# Mutating a minibinder against a bacterial DUF7448 protein

The target is a bacterial DUF7448 domain-containing protein.

Target sequence: MINSPLVGKIIIGMKIASDKMAVKFETTEGEIIARADADCCSHTWIEHIELPAMGFPAKVVNIESLGIEDVTPEDDDCGCTLAYICKITTNRGELILDYRNESNGYYGGNLVWPDDTGFYGGVSGQNISNEDWVEVNE

Starting binder: RLEEVDARREAVRQQYKPRLNAAGGSQAERDRIHAAMEADLEDIVPELKQVLRELRARRRGRNQ

Predicted starting complex, target first:
Amino acid sequence: MINSPLVGKIIIGMKIASDKMAVKFETTEGEIIARADADCCSHTWIEHIELPAMGFPAKVVNIESLGIEDVTPEDDDCGCTLAYICKITTNRGELILDYRNESNGYYGGNLVWPDDTGFYGGVSGQNISNEDWVEVNE
Amino acid sequence: RLEEVDARREAVRQQYKPRLNAAGGSQAERDRIHAAMEADLEDIVPELKQVLRELRARRRGRNQ
């Protein structure tokens, strides 16, 4: 269970920042932005988004982690790159966020939702303008 | 097992997040906070690395 203001909202569209460090959910009640946050010496980004099969508008029922995968490249055997699979369940199908963090294992990152208590310091989300947003389409 | 170890690591890191926020641009304070966090992670990170080694070995070991 992930605590997010998105639960209960009706998503009508999505955009991703051109640097892949934020995703914007356009809802009937306004915009909700989740940002990739990373501690120093690590990097977090959104790798992939799957849209709900039946499209928007889609009402969010629940958000949960499906799991974590080791996606560390074979030539970086001492590194730690983890993929975090976030499932957003809607009445129109599942929306999947695949976000990743590359670190030394001590540091890390995550998506930060608007009700979170701040940032570790590696996130550029506060500087993202509307010109930097790209429509998420399938 | 990976999810359990990651959750324990993340719980520690979340304890330090408010202090990192409050440190702002002070690199000396951020360094002190990171050192304290790394000390608290000393038992968890080796376990994480071992889990990753086991997962990678299983992927390579289908020839065994």
């Amino acid at each position: 269970m992930i605590n997010s203001p998105l639960v209960g909202k009706i998503i009508i569209g999505m955009k991703i920042a051109s640097d892949k460090m934020a995703v914007k959910f356009e809802t009937t009640e306004g915009e909700i932005i989740a940002r990739a946050d990373a501690d120093c010496c690590s990097h977090t980004w959104i790798e992939h988004i799957e849209l709900p099969a039946m499209g928007f508008p889609a009402k969010v029922v629940n958000i949960e982690s499906l799991g974590i995968e080791d996606v560390t490249p074979e030539d970086d055997d001492c590194g730690c790159t983890l993929a975090y699979i976030c499932k957003i369940t809607t009445n129109r199908g599942e929306l999947i966020l695949d976000y990743r963090n590359e670190s030394n294992g001590y540091y890390g990152g995550n998506l930060v939702w608007p009700d979170d208590t701040g940032f570790y310091g590696g996130v550029s989300g506060q500087n993202i303008s509307n010109e930097d947003w790209v429509e998420v389409n399938e | 097992r990976l999810e359990e170890v990651d959750a324990r690591r993340e719980a520690v890191r979340q304890q330090y997040k408010p202090r990192l926020n409050a440190a702002g641009g002070s690199q000396a304070e951020r360094d002190r906070i990171h050192a304290a966090m790394e000390a608290d992670l000393e038992d968890i990170v080796p376990e994480l690395k071992q889990v990753l080694r086991e997962l990678r070995a299983r992927r390579r070991g289908r020839n065994q």

All structures and binding outcomes here are computed predictions, and none comes from an assay.

## Step 1: E10->A/L20->F/V45->A

The binder mutations E10->A/L20->F/V45->A are predicted to weaken binding. Binder L20 rests against target Y120, whereas F20 only grazes target V123 and S124. Shrinking V45 to alanine keeps target Y106 but gives up G105, and binder N21 loses its hydrogen bond to the target F119 backbone. Poorer packing is a plausible cause, although no single mutation can be blamed. The starting design remains the parent, the best design so far.

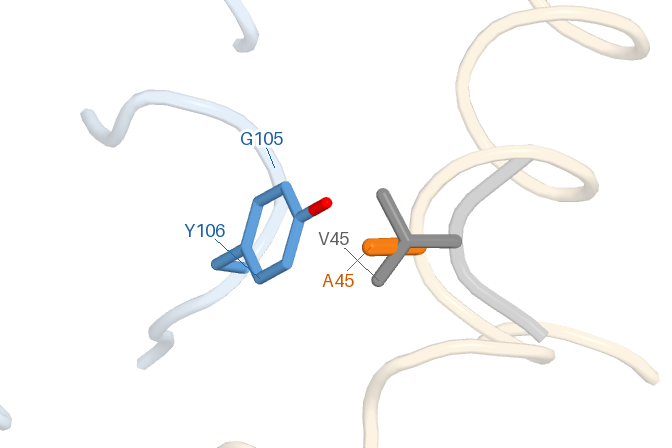
V45->A beside target G105 and Y106, with the old side chain gray, the new one orange and target residues blue. Throughout, dashed lines are the polar contacts of just the one model drawn; a bond that most other predictions lack is treated as absent in the text.

## Step 2: E3->R/E38->D/V45->L/R56->E

Predicted binding weakens sharply with E3->R/E38->D/V45->L/R56->E. The variant cannot be placed reliably, so only the parent's contacts offer clues. There, binder R56 forms salt bridges with target D70 and D77 and hydrogen bonds to T72 and nearby backbone. Glutamate would probably be repelled by this acidic patch, but the other mutations also alter interface residues.

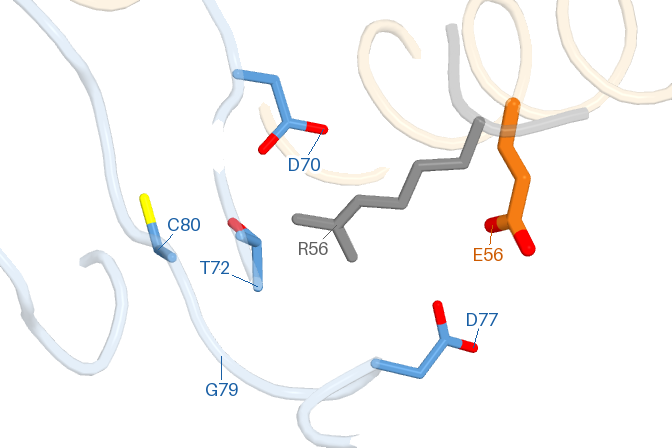
R56->E laid onto the parent's pose, near target D70, T72 and D77.

## Step 3: N21->H/Q27->S/E42->P

Together, N21->H/Q27->S/E42->P are expected to weaken binding greatly, and no dependable binding mode emerges. Of the replaced residues, only N21 consistently meets the target, touching G118 and hydrogen bonding to the F119 backbone. Histidine may not reproduce that bond. Proline, which lacks a backbone amide hydrogen, could also disturb the binder's second helix.

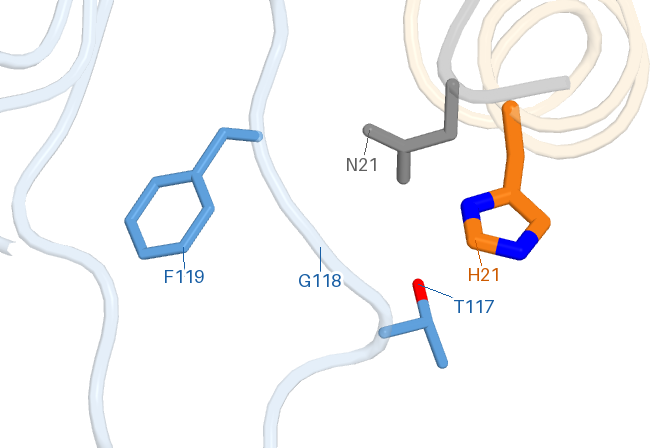
N21->H superimposed on the parent's pose, beside target G118 and F119.

## Step 4: D6->Y

On its own, D6->Y is predicted to weaken binding. Binder D6 lies against target I68 and Y84 and hydrogen bonds to the latter. Tyrosine is much bulkier and may suit this spot less well, but the variant's placement is too uncertain to show why. The parent is still the starting design.

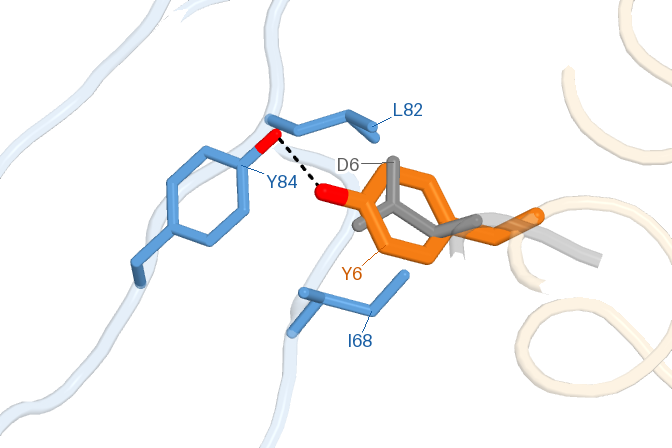
D6->Y next to target I68, L82 and Y84.

## Step 5: D6->N/S26->D/E42->K/G61->R

The combination D6->N/S26->D/E42->K/G61->R is predicted to strengthen binding and becomes the parent. The contacts do not explain the gain. Binder N6 keeps target I68 but loses Y84, K42 merely brushes target Y106, and D26 and R61 make no lasting contact. Binder K17 even loses its salt bridge to target D37. The binder's more positive net charge may suit this acidic site, though that is only an inference.

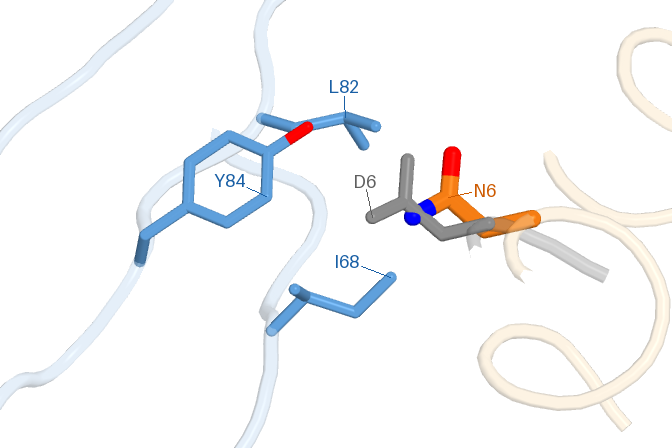
D6->N next to target I68, L82 and Y84.

## Step 6: R1->N

R1->N strengthens modelled binding and is carried forward. Neither residue engages the target steadily from the binder's N-terminal loop, so the interface offers no explanation. Since this mutation removes a positive charge, net charge cannot be the whole story for this target.

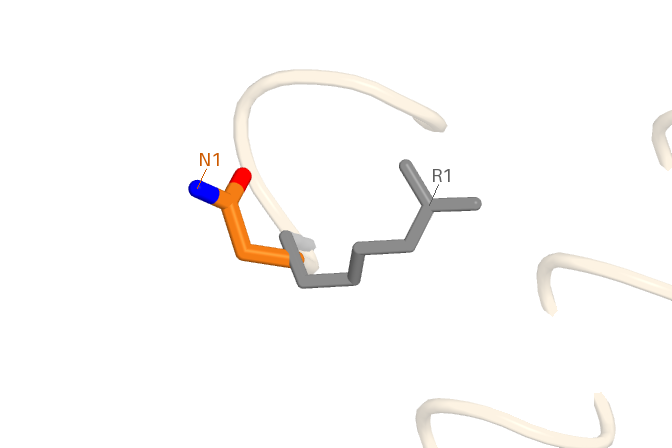
R1->N, with no target residue near enough to be drawn.

## Step 7: L20->D/L48->Q/L52->W

With L20->D/L48->Q/L52->W, computed binding is far weaker and the binder's position becomes uncertain. In the parent, L52 sits against target D70 and C80, L48 lightly touches target C80 and G105, and L20 just reaches target D39. Tryptophan may be too large for its site, and D20 would put an acid near another acid. These possible costs cannot be separated here.

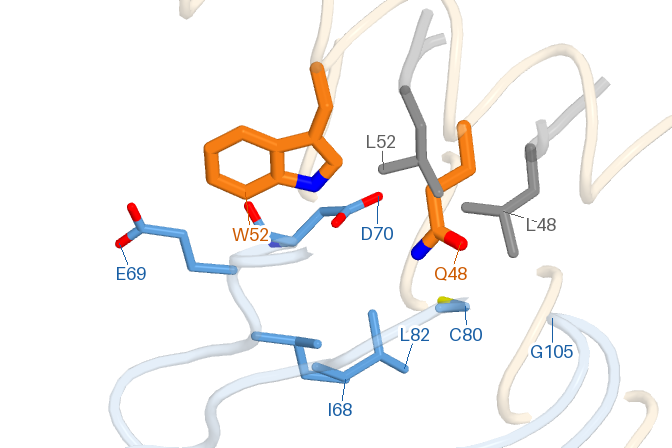
L52->W and L48->Q near target D70, C80 and G105.

## Step 8: N6->Y/A36->E/D43->P/P46->K

N6->Y/A36->E/D43->P/P46->K is predicted to weaken binding. Where binder N6 meets only target I68, Y6 also reaches target L82 and Y84, with a hydrogen bond to Y84. Binder L2, however, loses target E69. The other mutated positions stay off the interface, although P43 could strain the second helix. Tyrosine at position 6 also fares poorly in step 4, so its extra contacts should not be mistaken for an improvement.

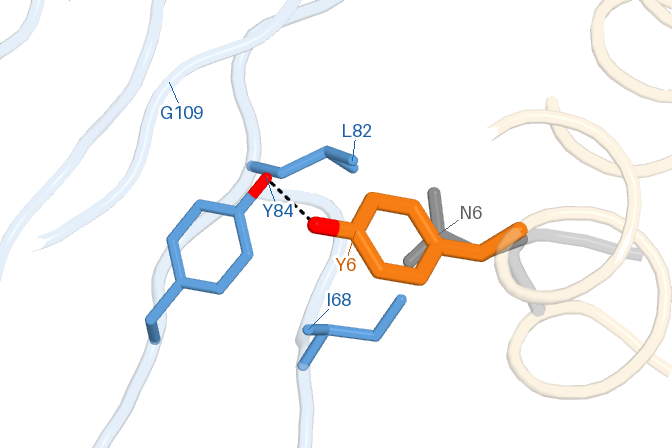
N6->Y among target I68, L82, Y84 and G109.

## Step 9: Q14->L/R30->V/H34->Y

Q14->L/R30->V/H34->Y leaves predicted binding essentially unchanged, and the parent is retained. Like H34, binder Y34 hydrogen bonds to target D39 and lies against C40 and Y107. L14 gives up target F119, and V30 loses a marginal contact with target V123. Position 34 appears to accept either polar aromatic ring, although opposing effects could be cancelling.

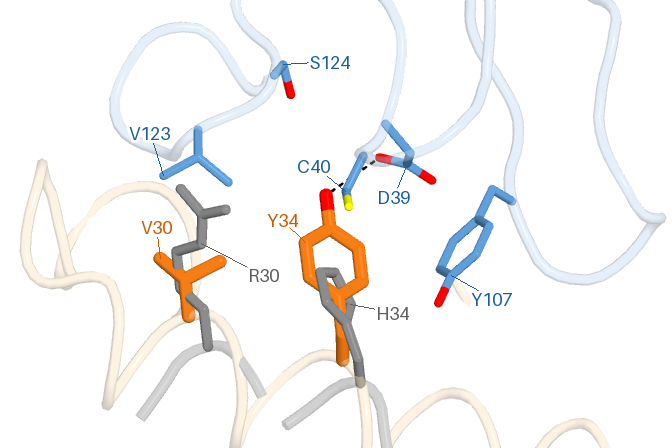
H34->Y and R30->V with target D39, C40, Y107 and V123.

## Step 10: K17->W

The single mutation K17->W is expected to weaken binding. The parent's lysine runs along target F119 and Y120, while tryptophan meets target N110 and G122 instead. A slender, flexible chain probably follows this aromatic stretch of loop better than a rigid indole can.

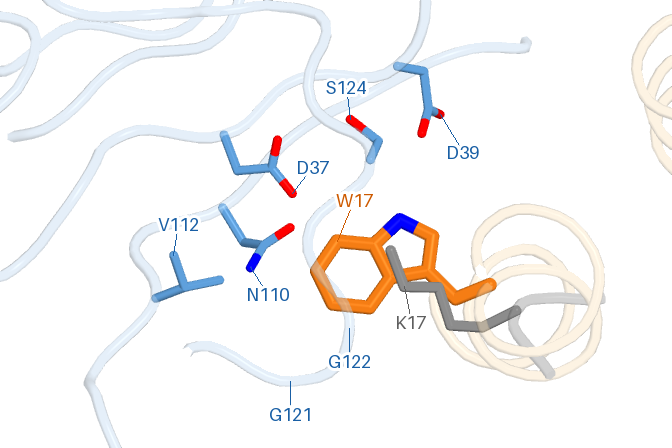
K17->W near target D37, N110 and G122.

## Step 11: L52->F

L52->F weakens computed binding by a wide margin. Phenylalanine keeps target D70 but trades C80 for I68 and L82. A helical turn away, binder R56 loses its hydrogen bonds to the backbone of target D77 and G79. The larger ring seems to disturb how the helix meets that loop, which would also fit the tryptophan variant in step 7. Hydrophobic residues are not interchangeable when shape matters.

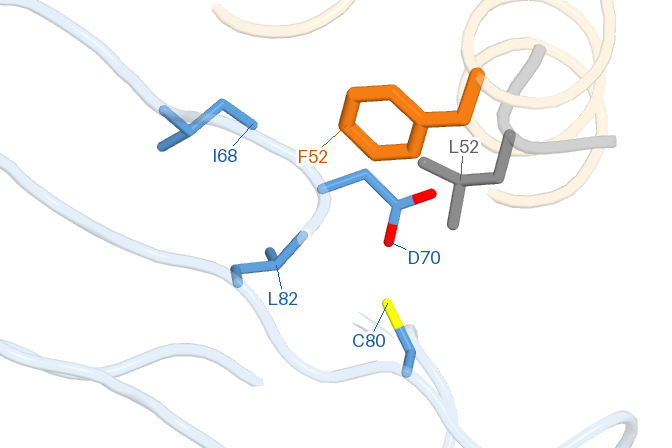
L52->F among target I68, D70, C80 and L82.

## Step 12: Q14->L/G25->L/K42->W

Binding is predicted to weaken with Q14->L/G25->L/K42->W. Binder L14 again loses target F119, L25 loses a faint contact with target V123, and W42 only skims target Y106, as lysine does. Because Q14->L also appears in the neutral step 9, suspicion leans toward the others. The binder's loop may need glycine's flexibility, or the charge of K42 may help.

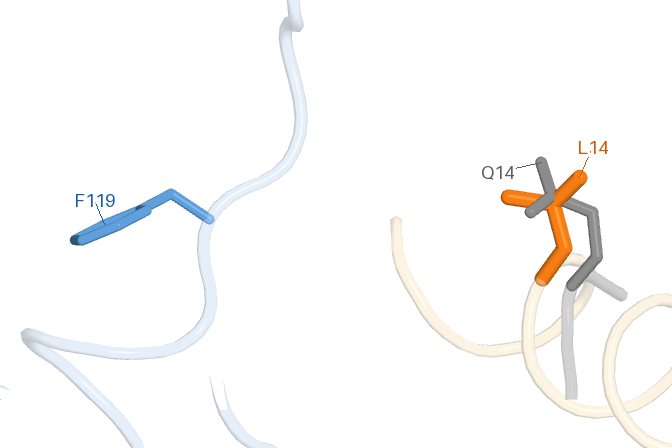
Q14->L beside target F119.

## Step 13: L2->H/R9->T/G24->L

L2->H/R9->T/G24->L is predicted to weaken binding severely, leaving no trustworthy model of the complex. In the parent, L2 covers target I68 and E69, while R9 hydrogen bonds to target Y84 and the backbone of G105 and Y107. Threonine is probably too short to span these partners. A more polar position 2 and the loss of a loop glycine may also contribute.

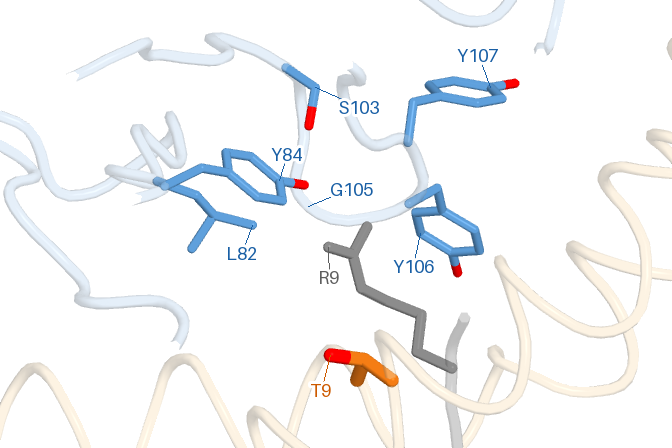
R9->T facing target Y84, G105 and Y107.

## Step 14: R9->Q

Modelled binding weakens with R9->Q. Glutamine keeps the hydrogen bond to the target G105 backbone but loses those to Y84 and Y107. Binder R13 also loses its salt bridge with target D39. Arginine's long reach and broad hydrogen-bonding head apparently link a target strand and loop in a way that an amide cannot.

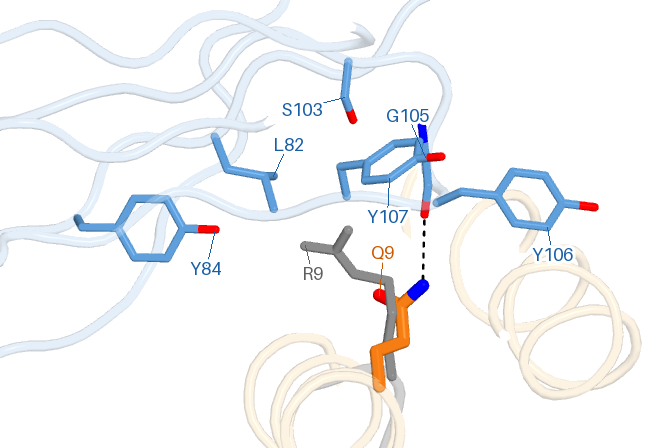
R9->Q facing target Y84, G105 and Y107.

## Step 15: R13->V

R13->V is expected to weaken binding greatly. Binder R13 pairs with target D39, nestles against Y107, G108 and Y120, and hydrogen bonds to the G108 backbone. Valine makes only glancing contact with target D39 and Y106. An acid flanked by aromatic rings is a natural home for arginine, and losing both charge and reach likely explains the drop.

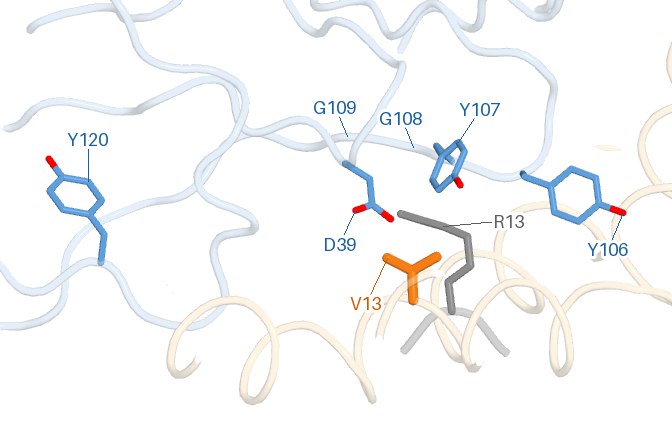
R13->V with target D39, Y107, G108 and Y120.

## Step 16: A36->E/E38->K/P46->K

A36->E/E38->K/P46->K is predicted to strengthen binding and is kept. Binder K38 stays against target Y106 but gives up glutamate's packing and hydrogen bond with Y107, while E36 and K46 make no persistent contact. The contacts therefore do not account for the gain. Replacing an acid with a base near an acidic surface may help, but none of these mutations is tested alone.

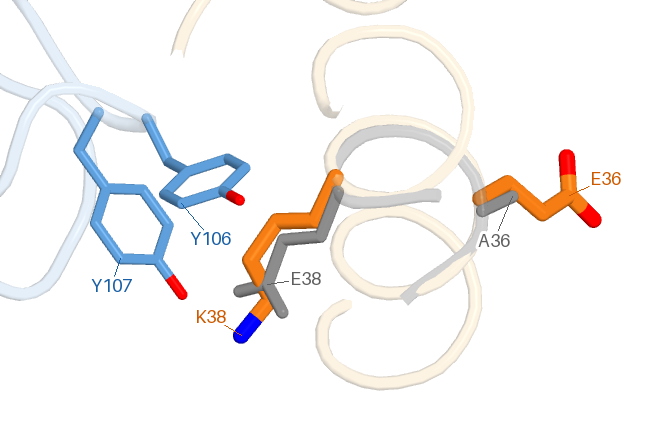
E38->K and A36->E with target Y106 and Y107.

## What this target wants from a binder

The best design comes from step 16 and carries R1->N/D6->N/S26->D/A36->E/E38->K/E42->K/P46->K/G61->R. Its predicted binding is far stronger than that of the starting design, and its interface is modelled with confidence.

Final binder: NLEEVNARREAVRQQYKPRLNAAGGDQAERDRIHAEMKADLKDIVKELKQVLRELRARRRRRNQ

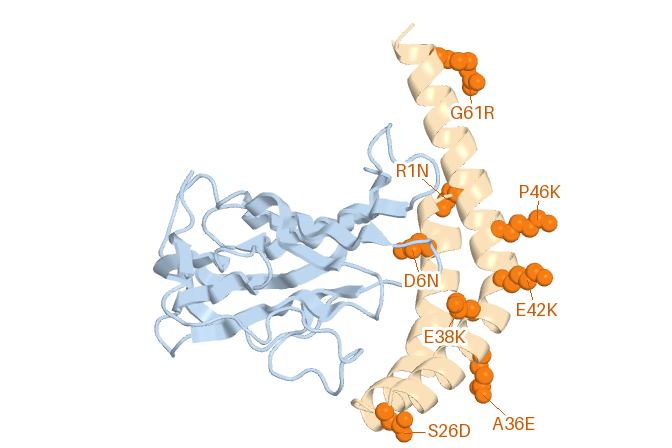
The whole final complex, with the target pale blue, the binder pale orange and side chains that differ from the start as orange spheres.

On the binder's first helix, the predictions favor arginine at position 9, for target Y84 and the G105 and Y107 backbone, and at position 13, for target D39 and its neighboring tyrosines. They also prefer lysine to tryptophan at position 17, along target F119 and Y120.

On the second helix, they favor leucine at position 52 against target C80, with R56 beside target D70, although R56 is changed only in combination. A polar aromatic seems to suit position 34, and binder M37, L41 and V45 provide hydrophobic cover for target Y106 and Y107.

The predicted gains leave this core in place and change its margins or positions away from the target, often adding positive charge. The predictions argue against shortening R9 or R13 and against large aromatics at positions 6, 17 and 52. More tentatively, they disfavor acids facing target acids, new prolines within the second helix, and leucine in place of the binder's loop glycines.